Client: My target is a bacterial Smr domain-containing protein, or possibly one domain of it: MDDAPVEVPITDALDLHPFRPDEIRDVALEYLTVARERGFRQVRLIHGRGIGMQRANIQSMLRGLDFVHDFWDDAALGATVVVFRTQDSGLRTQ

The starting design is a 64-residue minibinder: SVEEEAAEFRATLAQLKYYADKYQALYDKAGGGEKAEKIKRELIQYKIQYYQHLQPFERFLAEN

How does it sit on the target?

Consultant: Every structure and outcome here is computed, and none is measured. The binder's second helix makes the contacts. Its I44 and I48 lie against target V27 and E30, with I48 also reaching L14 and Y31. Binder K40 and K47 form salt bridges with target D26 and E23, while binder Y51 rests on target P18 and F19. Binder Q52 hydrogen-bonds to target T11 and A13.

Client: Where does Q to F at position 49 fall: stronger binder, weaker binder or no change?

Consultant: No change is predicted. The glutamine only grazes target V8, I10 and R38, whereas the ring settles against V8 and I10. That extra nonpolar contact brings no evident gain, so the starting design remains the parent, the best design so far.

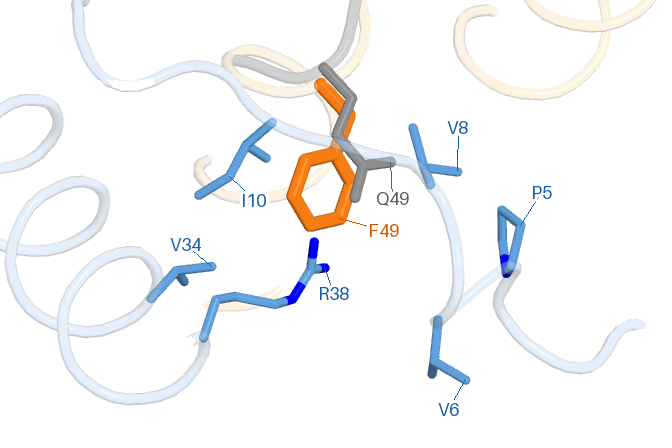
Q to F at position 49 near target V8, I10 and R38, with the old side chain gray, the new one orange and target residues blue. Throughout, dashed lines are the polar contacts of just the one model drawn; the description keeps to bonds found in a majority of the models.

Client: Does Y to Q at position 19 make it a weaker binder?

Consultant: No, a stronger one is predicted, and it becomes the parent. The tyrosine, in the first helix, has no stable target contact. Glutamine hydrogen-bonds to the backbone of target A4, and binder Q15 now does too. Amides probably suit the exposed backbone of this loop.

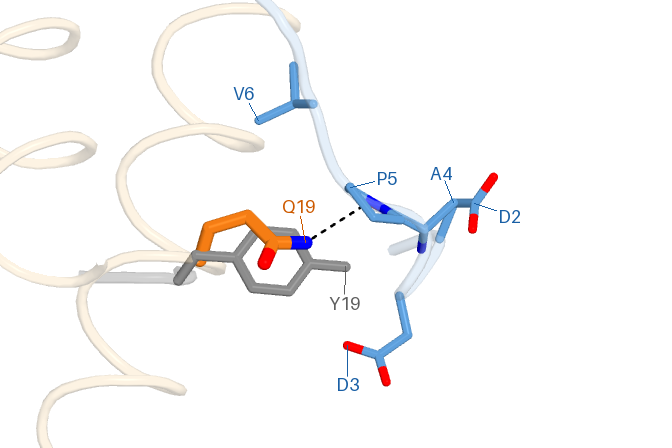
Y to Q at position 19, beside target D2 through V6.

Client: Do Q to N at position 15, K to R at position 38 and Q to R at position 45 improve complementarity?

Consultant: Yes, predicted binding improves, and all three carry forward. The shorter amide at 15 bonds to the backbone of target A4 and V6 instead of D2 and A4. Arginine at 45 turns a hydrogen bond with target E30 into a salt bridge, while position 38 still has no steady partner. Binder Q49 also gains a backbone bond to target V8. No substitution can claim the credit alone.

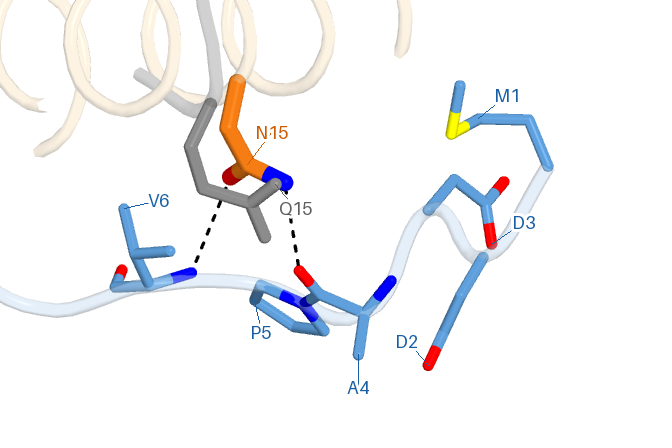
Q to N at position 15, with target D2, A4 and V6.

Client: How would you sort Y to L at position 51 with H to Y at position 53: stronger, weaker or unchanged?

Consultant: Weaker, by prediction, so the parent stays. Leucine still touches target P18 and F19, and the new tyrosine makes fuller contact with target V8. The contacts don't explain the loss, though leucine may cover those two rings less well.

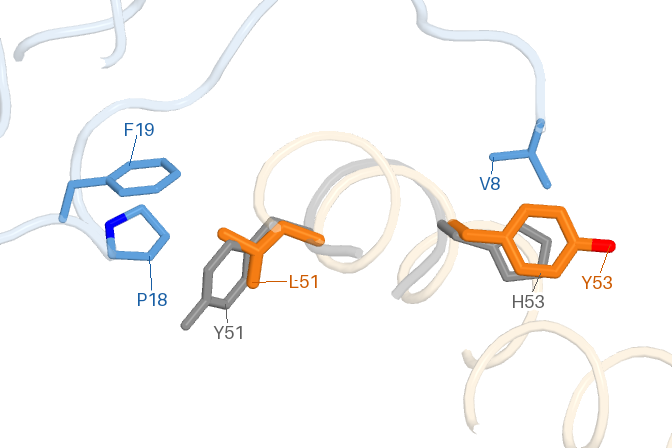
Y to L at position 51 and H to Y at position 53, with target V8, P18 and F19.

Client: Do I to F at position 44 and Q to V at position 52 weaken binding?

Consultant: Yes, it is predicted to weaken. Phenylalanine keeps the isoleucine's partners and adds target E23. Valine still touches target I10, but cannot make the glutamine's hydrogen bonds to T11 and A13. That is a plausible cause, though the ring may contribute.

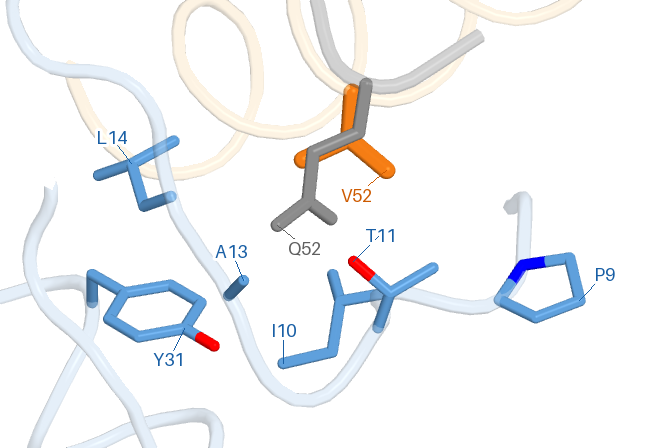
Q to V at position 52, near target I10, T11 and A13.

Client: Is the fit better with R to N at position 41, Y to I at position 46 and I to V at position 48?

Consultant: No, modelled binding is far worse. Position 41 still meets target E30, and 46 loses only glancing contacts. Valine at 48, a carbon smaller, no longer reaches target V27, and binder N15 and Q19 lose backbone bonds to the target. Both the nonpolar patch and the loop may be held more loosely.

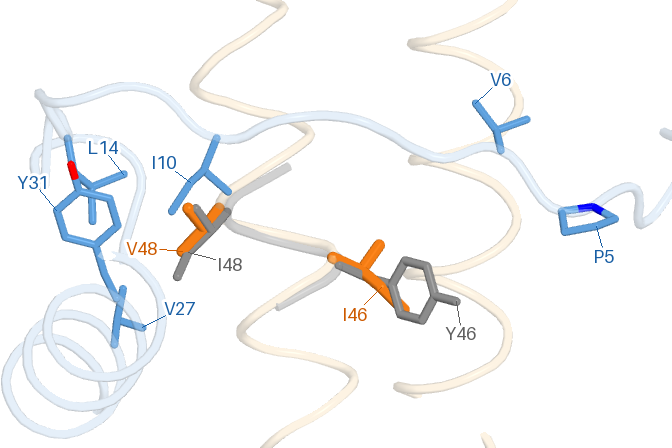
I to V at position 48 and Y to I at position 46, with target P5, L14, V27 and Y31.

Client: Stronger, weaker or no change for Y to F at position 18 plus I to W at position 48?

Consultant: Much weaker, in the prediction. Position 18 lets go of target D3. Tryptophan trades target V27 for E30 and V34, while binder K47 loses target F19 and binder Q52 loses its bond to the target's T11 backbone. The bulky ring may be displacing its neighbours.

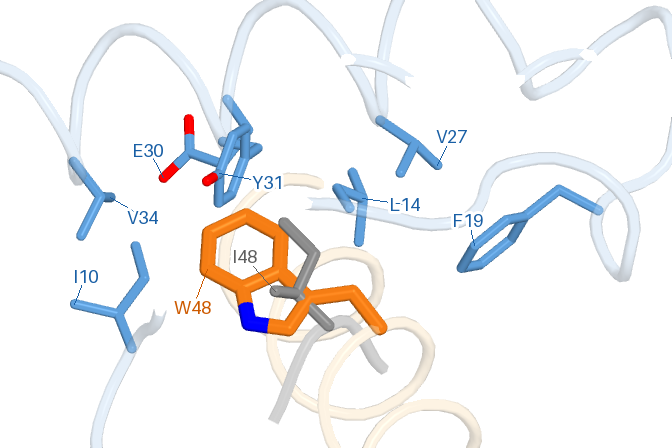
I to W at position 48, among target L14, V27, E30, Y31 and V34.

Client: Do R to H at position 45 and K to V at position 47 make a weaker binder?

Consultant: Yes, a far weaker one is expected. The salt bridges to target E30 and E23 both disappear. Histidine merely brushes target E7, and valine keeps only target F19. This acidic helix seems to favor long side chains with polar tips.

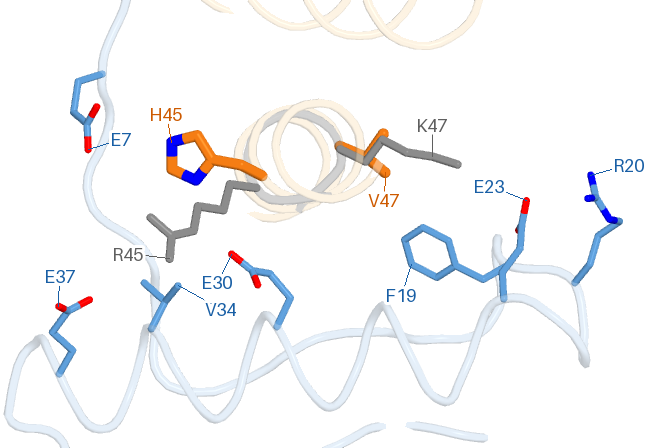
R to H at position 45 and K to V at position 47, with target E7, F19, E23 and E30.

Client: Does Q to W at position 52 improve complementarity?

Consultant: No, predicted binding falls sharply. Tryptophan bonds to the backbone of target P9 but gives up the bonds to T11 and A13, and binder N15 loses its hold on target A4 and V6. As a lone substitution, it shows that position 52 matters, probably because an amide can both donate and accept hydrogen bonds.

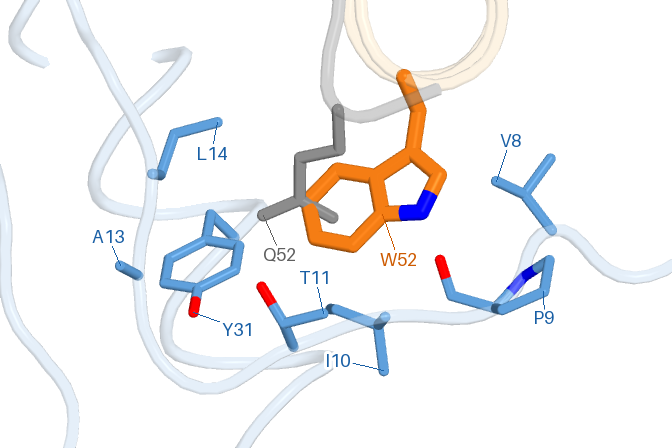
Q to W at position 52, beside target P9, T11 and A13.

Client: Which bin takes R to N at position 41 with Q to M at position 52: stronger, weaker or unchanged?

Consultant: Weaker, as computed. Asparagine keeps the contact with target E30. Methionine lies against target I10, L14 and Y31 without the glutamine's hydrogen bonds, and binder I48 loses target L14. Nonpolar contact appears a poor replacement for those bonds.

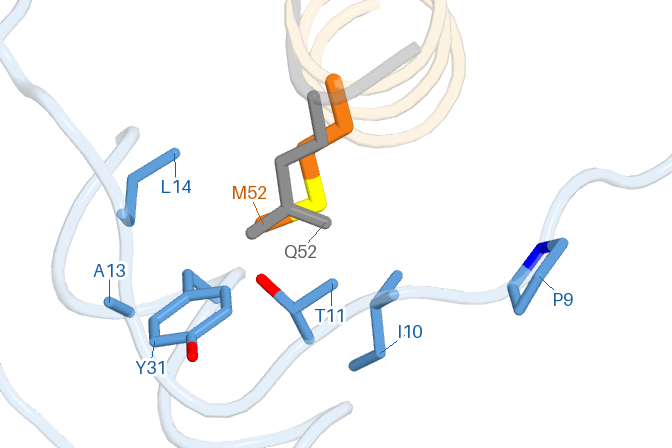
Q to M at position 52, with target I10, L14 and Y31.

Client: Is the variant with R to Q at position 45 and K to E at position 47 a weaker binder?

Consultant: Yes, it is modelled as weaker. Glutamine keeps a hydrogen bond to target E30 in place of the salt bridge. Glutamate still touches target F19, but puts a negative charge beside target E23, the lysine's former partner. Repulsion is a likely contributor.

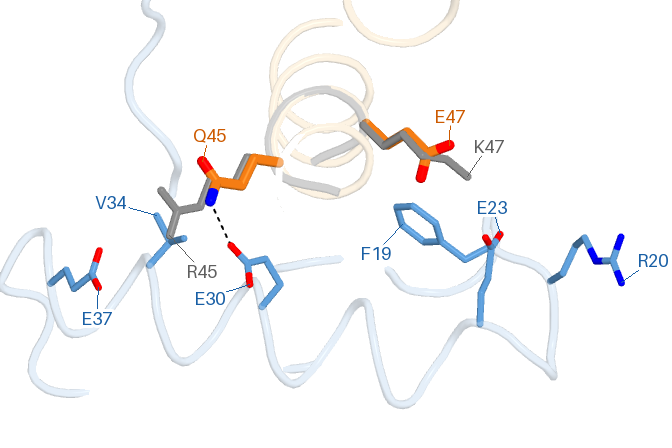
R to Q at position 45 and K to E at position 47, with target F19, E23 and E30.

Client: Do Q to W at position 49 and Q to L at position 52 make the surfaces match better?

Consultant: No, predicted binding worsens greatly. Tryptophan stays on target V8 and leucine touches target I10 and L14, but the glutamines' bonds to target V8, T11 and A13 vanish, as do binder N15's backbone bonds. This stretch of the target seems to need polar partners.

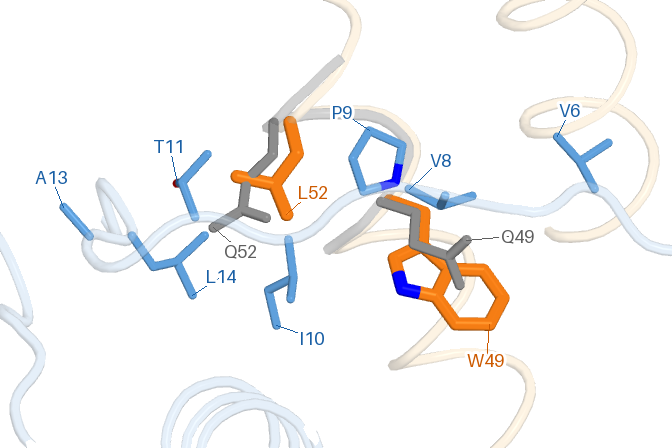
Q to L at position 52 and Q to W at position 49, with target V8, I10, T11 and L14.

Client: Sort R to Y at position 41 with R to Y at position 45: stronger, weaker or no change?

Consultant: Far weaker, by prediction. Tyrosine at 41 still rests on target E30. At 45 it keeps target V34 and bonds to target R38, but abandons E30. Removing two positive charges beside an acidic helix may hurt, as may fitting in two stiff rings.

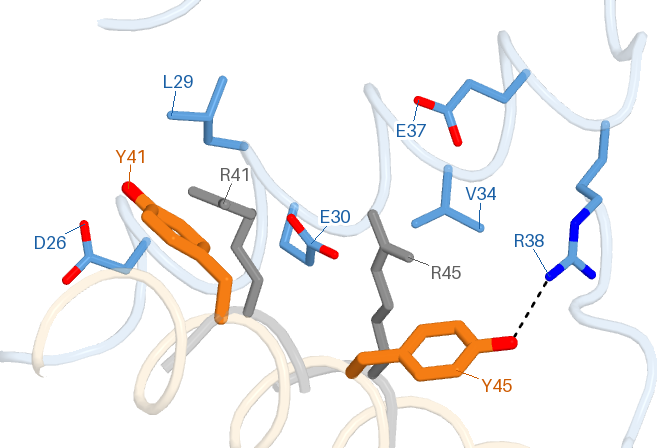
R to Y at positions 41 and 45, near target E30, V34 and R38.

Client: Do K to H at position 47 and I to M at position 48 weaken the binder?

Consultant: Yes, the predicted loss is large. Histidine keeps target F19 but loses the salt bridge to E23. Methionine retains target Y31 while losing L14 and V27, which suggests that isoleucine's branched shape fills this patch better. Either substitution could be responsible.

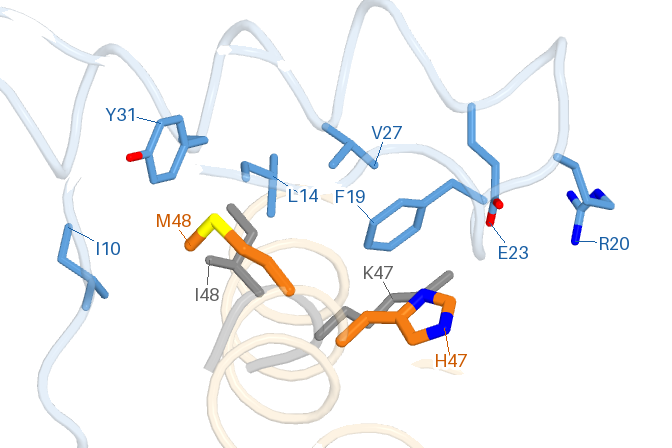
I to M at position 48 and K to H at position 47, with target L14, E23, V27 and Y31.

Client: Does complementarity improve with N to E at position 15 and E to D at position 37?

Consultant: No, computed binding is much worse. Binder position 37 has no stable contact either way. Glutamate at 15 touches target V6 without the asparagine's backbone bonds, and binder Y18 and Q19 lose their contacts with target D3. A negative charge probably sits badly near target D2 and D3.

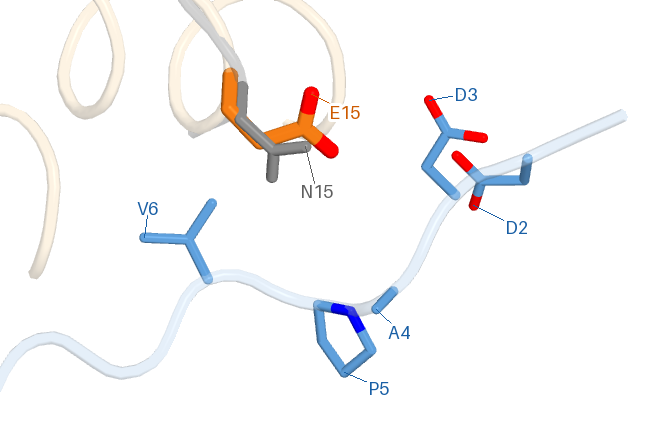
N to E at position 15, beside target D2 through V6.

Client: And Y to F at position 18 with R to Q at position 45: stronger, weaker or unchanged?

Consultant: About unchanged in the prediction, so the parent stays. Position 18 loses target D3, and glutamine replaces the salt bridge to target E30 with a hydrogen bond while still touching V34. Both features look dispensable, which points to tryptophan at 48 and glutamate at 47 as the likelier culprits in the earlier pairings.

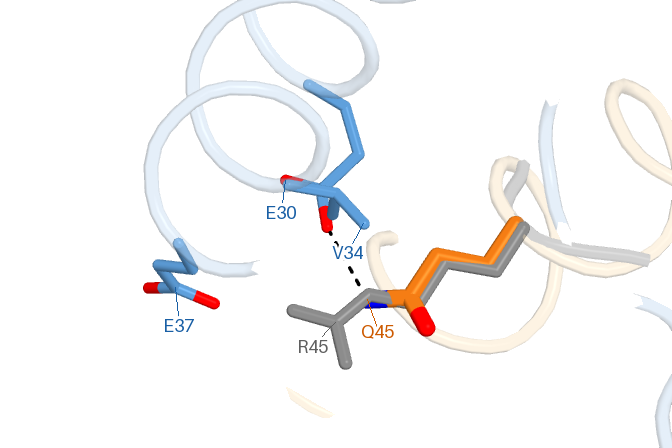
R to Q at position 45, with target E30, V34 and E37.

Client: Do K to H at position 47 and Q to Y at position 52 give a weaker binder?

Consultant: Yes, a far weaker one is predicted. In the parent these positions bond to target E23, T11 and A13. The variant cannot be placed reliably on the target, so its contacts are unknown and losing those bonds is only a possible explanation.

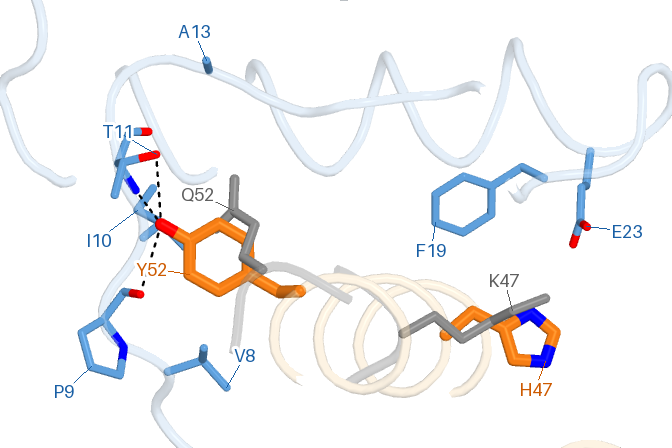
Q to Y at position 52 and K to H at position 47, with target T11, A13, F19 and E23.

Client: Do H to Y at position 53 and Q to E at position 55 improve the fit?

Consultant: Yes, predicted binding improves, and this variant becomes the parent. Tyrosine rests against target V8, which histidine only skims. Position 55 goes from no steady contact to grazing target D15, a like charge that offers no obvious benefit. Better cover of V8 may help, but neither substitution is tested alone.

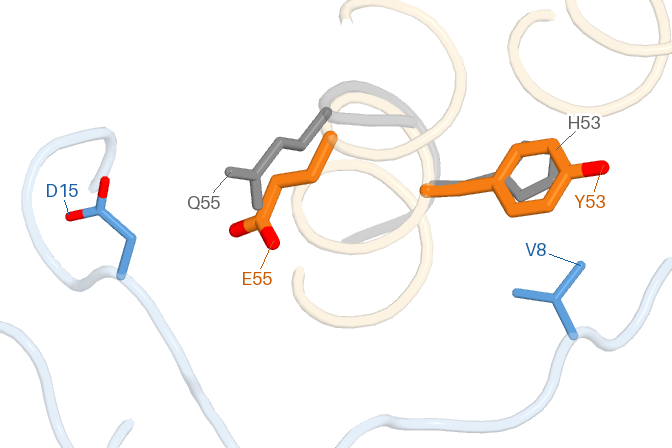
H to Y at position 53 and Q to E at position 55, with target V8 and D15.

Client: Where does Y to L at position 51 fall by itself: stronger, weaker or no change?

Consultant: Weaker, as modelled, so tyrosine stays. Both side chains touch target P18 and F19, so the partners alone don't explain it. A broad aromatic face probably fits proline and phenylalanine better than leucine does.

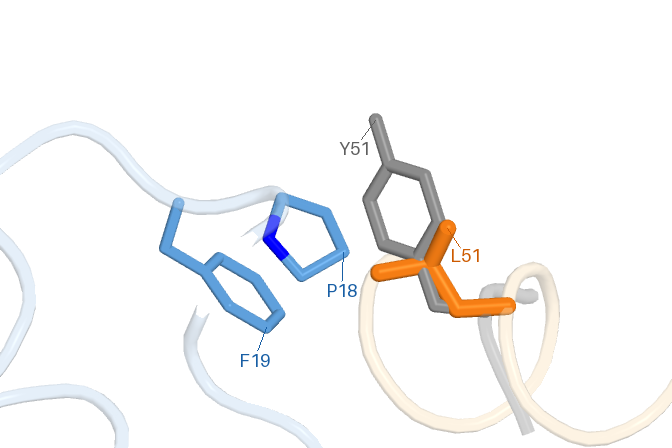
Y to L at position 51, against target P18 and F19.

Client: Which design is best overall?

Consultant: The current parent, which has a confidently modelled interface and is predicted to bind far better than the start. It carries N15, Q19, R38, R45, Y53 and E55: SVEEEAAEFRATLANLKYQADKYQALYDKAGGGEKAERIKRELIRYKIQYYQYLEPFERFLAEN

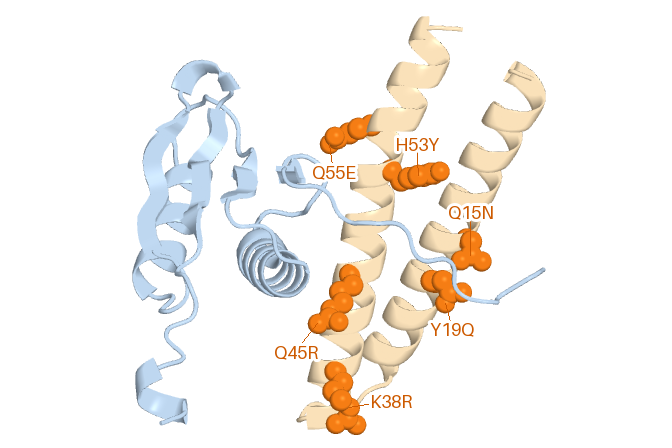
The whole final complex, with the target pale blue, the binder pale orange and side chains that differ from the start as orange spheres.

Client: What does this target want from a binder?

Consultant: The predictions favor amides along the target's exposed backbone: binder Q52 for target T11 and A13, and binder N15 and Q19 for the N-terminal loop. They favor isoleucine at 48 for target L14, V27 and Y31, with binder I44 alongside, and tyrosines at 51 for target P18 and F19 and, less certainly, at 53 for target V8. Facing the acidic helix, the best design keeps lysines at 40 and 47, while either arginine or glutamine serves at 45.

They disfavor nonpolar or aromatic replacements at 52, leucine at 51, reshaping 48, and negative charge at 15 or 47, though the lessons at 15, 47 and 48 rest on variants with several substitutions.